Q: The target is a DUF6932 family protein from Rhodococcus: MTHTETGDLLLTPGRVRMPIEQVCDVWGFNEHRRELFKELETYLRLISKIITIEAYWLSGTLLTDKEFPSDVDVVLVINDELIENLAGGAKLLVTAEGLQELADRRRLRIDGYILPWMVRPSVAYQAKDEKYLLARGYWDDFWMRLRSVPKGETPVRTCALPRRGYVEVIVNGYR

The starting binder is this nanobody: QVQLQESGGGLVQPGGSLRLSCAASGTSFDSLNLGWYRQAPGKERELVASIVLDILPSYAESVEGRFTISRDNVKNTLYLQMNSLKPEDTAMYYCRDFKRGSWGQGTQVTVSS

Co-folded model of the target and the binder:
Amino acid sequence: MTHTETGDLLLTPGRVRMPIEQVCDVWGFNEHRRELFKELETYLRLISKIITIEAYWLSGTLLTDKEFPSDVDVVLVINDELIENLAGGAKLLVTAEGLQELADRRRLRIDGYILPWMVRPSVAYQAKDEKYLLARGYWDDFWMRLRSVPKGETPVRTCALPRRGYVEVIVNGYR
Amino acid sequence: QVQLQESGGGLVQPGGSLRLSCAASGTSFDSLNLGWYRQAPGKERELVASIVLDILPSYAESVEGRFTISRDNVKNTLYLQMNSLKPEDTAMYYCRDFKRGSWGQGTQVTVSS
């Protein structure tokens, strides 16, 4: 059972693994939302023709009881070695700017971001890990937030509290 | 194995235009990640233009606004429209399929001043 700031449809804090069909069952409760999920499917299908997506993380007002979210917020989790080996136009596509251009040209209401997933067989901390760990922590932090002051006002400490969960959908799996 | 064949090169005066074509022999283009390179005498090959998903073009700074890359999905042919040509554009032009790493044999473009 989930609650919003109004009491309904929020996940408890954390990253919750869920198949996309269940996500659609819970949060696809009107035609507007079902159209956003169809647009997400198209978006992911186009990107998957170019690079393997391991998983994606969903958050934002889509995962609340808000009747008409304006878009879908998604983090694409992609193997870092695949990103480094991209050539040609694919290097431009697999960036924040390229994803925005794709969405704009296809009229998809998707705010997409990329988290390069670093393969780490050793548990020993090394300085090179810092950038990856900060990025991973950044999305985990942001995806659990709910706004606690009106938009445009100075953030307060409660804006940073983990007040909701977010969804992880596995596509090809972490590698 | 896919072999790429460029065509449309030639001799042109500065300010002129040419359209290069690239077609695959043996099989149709199925890659969504294609590009054009050029190599001037004594220089390394450089990427001139690329296109991904048939919708996201990118260009080298030296040709931005003058060259246009496109793909005809019916004919499965990659094009490079070159306008406002300059002597500096003189080079052998190659198409490339980035998915397979394939190259064409090249077509010469000469812009005489």
């Amino acid at each position: 059972m989930t609650h919003t700031e109004t009491g309904d449809l929020l996940l408890t804090p954390g990253r919750v693994r869920m198949p996309i069909e269940q996500v659609c069952d819970v949060w696809g409760f009107n035609e507007h939302r079902r159209e956003l999920f169809k647009e997400l499917e198209t978006y992911l299908r186009l990107i998957s023709k170019i690079i393997t997506i391991e998983a994606y993380w969903l958050s934002g007002t889509l995962l609340t009881d808000k009747e008409f979210p304006s878009d879908v917020d998604v983090v694409l989790v992609i193997n870092d070695e695949l990103i480094e080996n991209l050539a040609g136009g694919a290097k431009l596509l697999v960036t924040a700017e390229g994803l925005q251009e794709l969405a704009d040209r296809r009229r998809l209401r998707i705010d997409g971001y990329i988290l390069p997933w670093m393969v780490r067989p050793s548990v020993a901390y090394q300085a090179k890990d810092e950038k990856y760990l900060l990025a991973r922590g950044y999305w985990d932090d942001f995806w659990m937030r709910l706004r606690s002051v009106p938009k445009g006002e100075t953030p307060v400490r409660t804006c940073a509290l983990p007040r909701r969960g977010y969804v992880e959908v596995i596509v090809n799996g972490y590698r | 194995q896919v072999q790429l064949q460029e065509s449309g090169g030639g001799l042109v005066q500065p300010g002129g235009s040419l359209r290069l074509s690239c077609a695959a022999s043996g099989t149709s283009f199925d890659s969504l990640n294609l590009g054009w390179y050029r190599q001037a005498p004594g220089k390394e090959r450089e990427l001139v233009a690329s296109i991904v998903l048939d919708i996201l073009p990118s260009y080298a700074e030296s040709v931005e606004g003058r060259f246009t890359i496109s793909r005809d999905n019916v004919k499965n042919t990659l094009y490079l429209q070159m306008n406002s040509l300059k002597p500096e554009d003189t080079a052998m032009y190659y198409c490339r399929d980035f998915k397979r790493g394939s190259w064409g044999q090249g077509t010469q473009v000469t812009v005489s001043s």

A: All structures and binding outcomes here are computed, not measured.

Q: Numbering each chain sequentially, the first step changes the binder's N to F at position 33, V to I at 52, L to I at 56 and P to I at 57. What happens?

A: It comes out behind in the prediction. Originally, N33 in CDR1 hydrogen-bonds to the backbone of target A87 and G89, while CDR2's V52 and L56 both rest on target L93. The variant has no reliable placement, and no single replacement can be blamed.

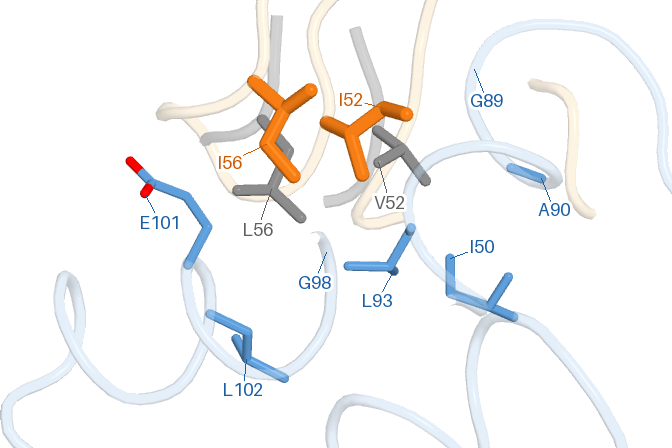
V to I at 52 and L to I at 56 near target I50, L93 and L102, with old side chains gray, new ones orange and target residues blue. These views use one predicted model apiece and draw its polar contacts as dashes; the text counts only contacts that most of the models share.

Q: What about N to E at position 33, S to R at 50 and V to A at 52?

A: This is expected to be a weaker binder, with an uncertain pose. Possibly arginine crowds target G88 and G89, which S50 only grazes, or alanine gives up valine's packing on target I50.

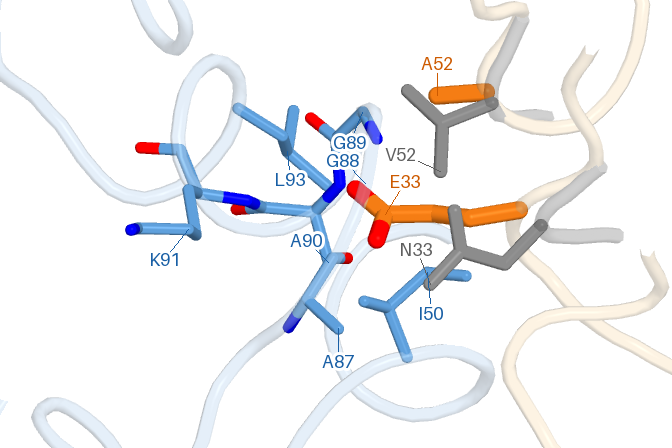
N to E at 33 and V to A at 52, overlaid on the earlier pose beside target I50 and G89.

Q: And L to F at position 53?

A: That is predicted to boost binding greatly, and becomes the current lead. The CDR2 ring keeps leucine's contacts with target I50, L93 and L102 and adds L46, probably filling this hydrophobic helical surface better. Binder D54 gains a salt bridge to target R106 and L56 reaches target G98, though I55 loses a backbone hydrogen bond to target R105.

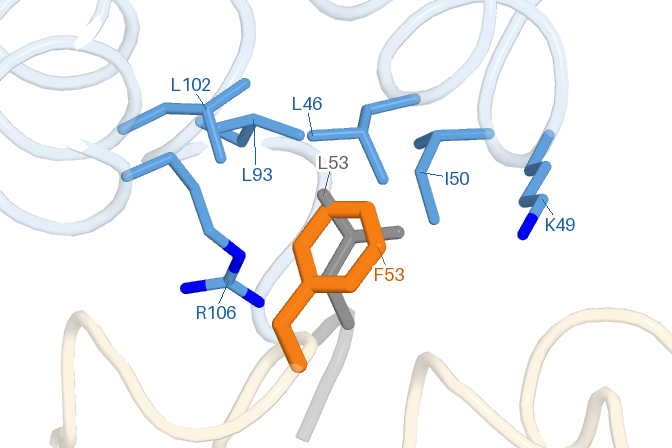
L to F at 53 among target L46, I50, L93 and L102.

Q: How does L to F at position 56 fare?

A: It falls far behind in the prediction. Leucine lies against target L92, L93, G98 and E101; with phenylalanine, no dependable pose emerges to show what goes wrong.

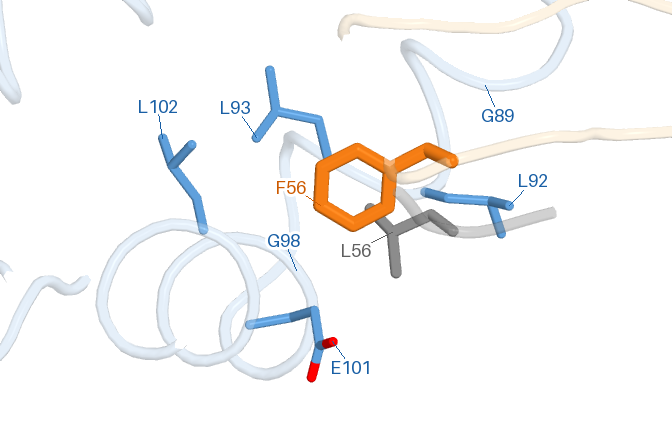
L to F at 56 beside target L92, L93, G98 and E101.

Q: Next is N to S at position 33.

A: The replacement is computed to be strongly unfavorable, and the binder's placement becomes unclear. Asparagine hydrogen-bonds to the backbone of target A87, G89 and A90, which serine may be too short to reach.

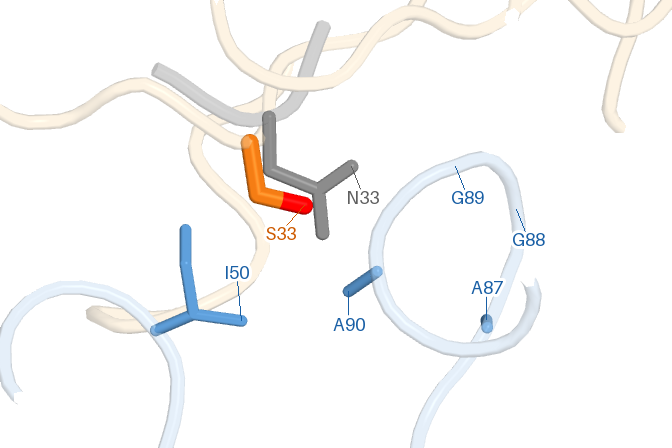
N to S at 33 near target A87, G89 and A90.

Q: What does K to R at position 99 do?

A: It is predicted to be neutral, so lysine stays. This CDR3 residue goes from brushing target K49 to hydrogen-bonding with its backbone, without evident benefit.

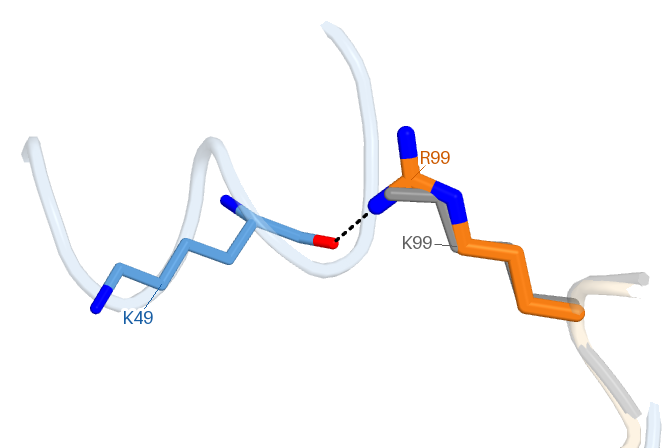
K to R at 99 with target K49.

Q: And L to A at position 32?

A: Here it is predicted to diminish binding. Leucine leans on target K49, whereas alanine only skims target I50, and binder L56 loses target G98. The lost packing may be the cost in this setting.

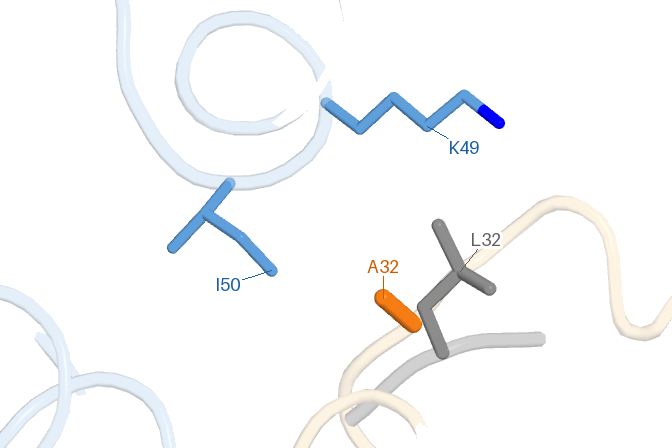
L to A at 32 near target K49 and I50.

Q: How about D to Y at position 54?

A: A much weaker binder is expected, with no trustworthy pose. Uncharged tyrosine cannot reproduce aspartate's salt bridge to target R106, a plausible cause.

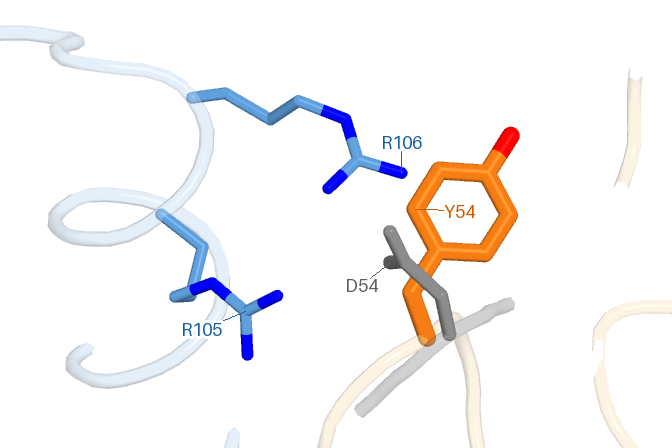
D to Y at 54, overlaid on the earlier pose beside target R105 and R106.

Q: The next step combines N to V at position 33, V to S at 52, D to Y at 54 and S to L at 58.

A: The set is predicted to be highly deleterious, leaving the pose unresolved. It removes the amide at 33, the hydrophobic side chain at 52 and the charge at 54, and enlarges a serine that grazes target L92. The tyrosine alone could account for the result.

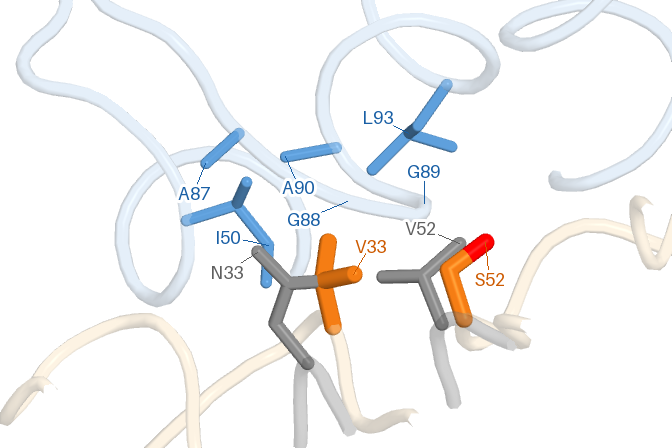
N to V at 33 and V to S at 52, overlaid on the earlier pose near target I50 and G89.

Q: What about S to D at position 28, L to F at 56, P to I at 57 and F to E at 98?

A: This comes out ahead in the prediction and becomes the current lead. F56 keeps leucine's contacts and extends to target G89 and L102. I57 just brushes target L92, D28 makes no lasting contact, and E98 gives up phenylalanine's packing on target A87 and G88.

Elsewhere, binder N33 trades its hydrogen bonds for packing on target I50, binder L47 meets target A87, and binder S50 hydrogen-bonds to the backbone of target G89. Since F56 alone fared badly, it seems to need its companions, perhaps the backbone freedom gained by removing proline, but none is tested separately.

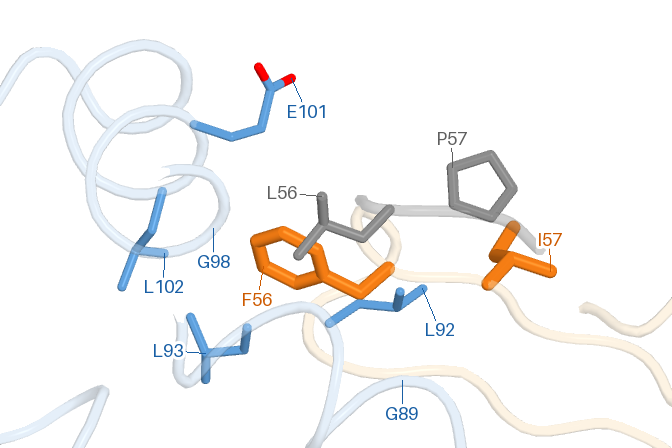
L to F at 56 and P to I at 57 near target L92, L93 and L102.

Q: And V to A at position 52?

A: It is computed to be very unfavorable. Valine sits snugly against target I50, G89 and A90, which alanine scarcely reaches, probably leaving a gap.

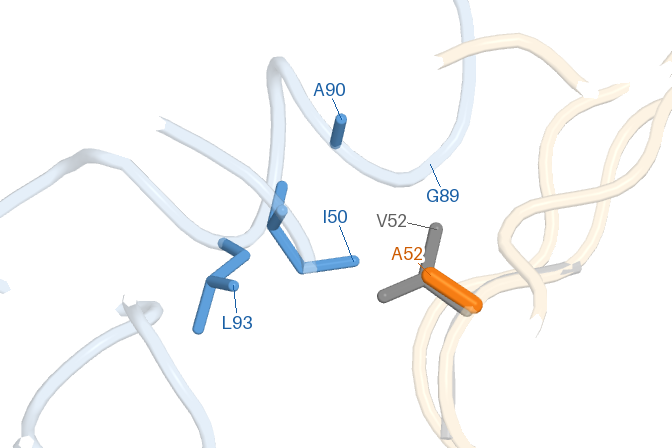
V to A at 52 facing target I50, G89 and A90.

Q: What follows from I to L at position 57?

A: The prediction is essentially unchanged, and isoleucine stays. Both only graze target L92, so their branching seems to matter little.

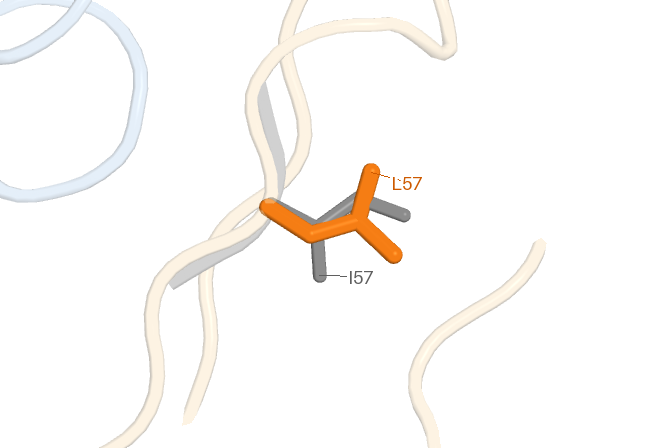
I to L at 57, with no target residue close enough to draw.

Q: How does L to A at position 32 fare on the current lead?

A: Now it is predicted to be beneficial, and is carried forward. Leucine here only skims target K49 and I50, so there is less packing to lose than before. Still, alanine makes no lasting contact and binder F53 loses target L102, so the contacts do not explain the gain.

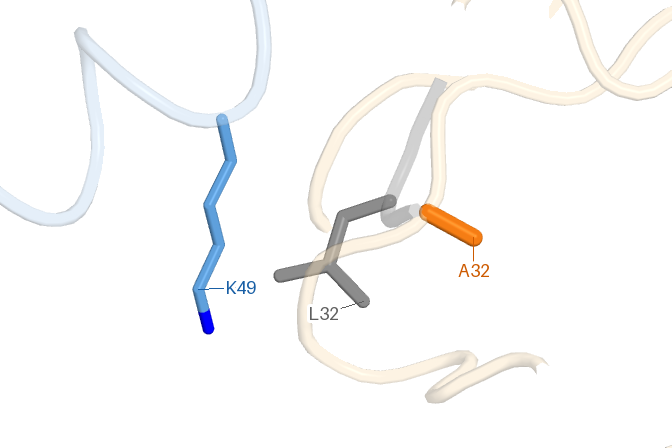
L to A at 32 with target K49.

Q: And F to L at position 53?

A: The reversal is predicted to be neutral, so phenylalanine stays. Leucine keeps target L46 and I50, loses K49 and L93, and makes a backbone hydrogen bond to R106. Binder I55 settles onto target L102 and R106, perhaps compensating.

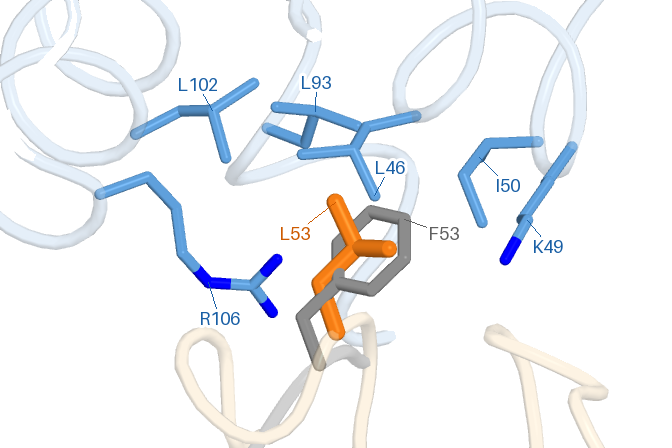
F to L at 53 among target L46, I50, L93 and R106.

Q: What about S to P at position 31, F to L at 53 and R to S at 100?

A: Together they are predicted to boost binding, making a new lead. L53 and I55 again engage target R106, and binder D30 gains packing and a salt bridge with target K49. Neither 31 nor 100 holds a contact before or after. As L53 alone was neutral, they may help indirectly, perhaps with proline shaping CDR1.

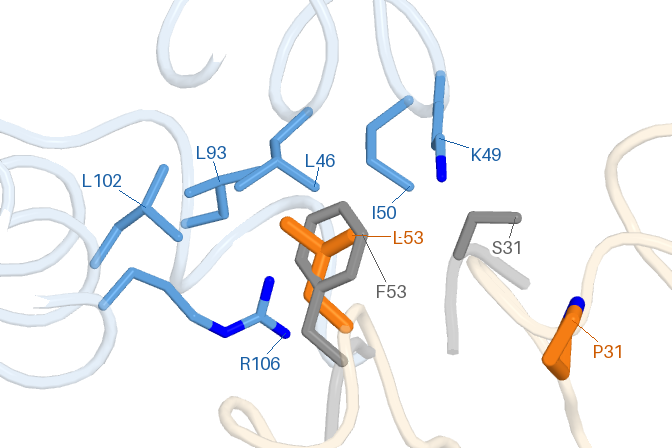
F to L at 53 and S to P at 31 near target L46, K49 and I50.

Q: Which design is best overall?

A: That last one, which has a confidently modelled interface and comes out far ahead of the start in the prediction: QVQLQESGGGLVQPGGSLRLSCAASGTDFDPANLGWYRQAPGKERELVASIVLDIFISYAESVEGRFTISRDNVKNTLYLQMNSLKPEDTAMYYCRDEKSGSWGQGTQVTVSS

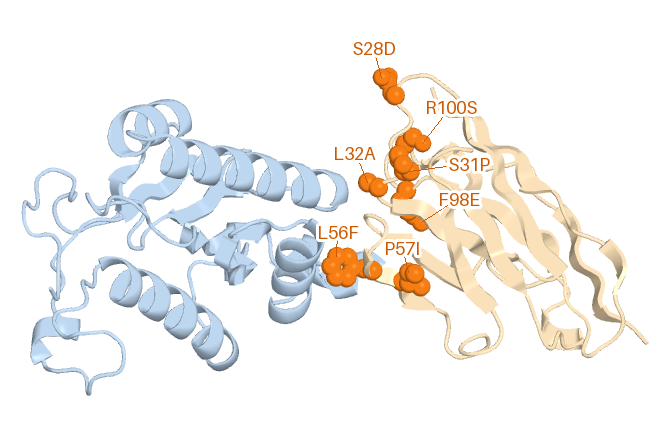
The final complex, target pale blue and binder pale orange, with side chains differing from the start as orange spheres.

Q: What does this target want from a binder?

A: The predictions favor a hydrophobic CDR2 spread over the target's helices. Valine at 52 fits against target I50, G89 and A90. Position 53 covers target L46 and I50 with phenylalanine or, in the later designs, leucine. I55 lies on target L102, R105 and R106. Phenylalanine at 56 spans target L92, L93 and L102, but is favored only alongside the replacements at 28, 57 and 98.

Around this core, they favor asparagine at 33, with serines at 50 and 58 against target G88. Aspartate suits the target's positive charges: D30 pairs with K49, and D54 with R106 in an earlier lead.

They disfavor shrinking V52, serine at 33 and tyrosine at 54. Replacements at 32, 53 and 56 change their predicted effect with the surrounding sequence, so each needs judging in context.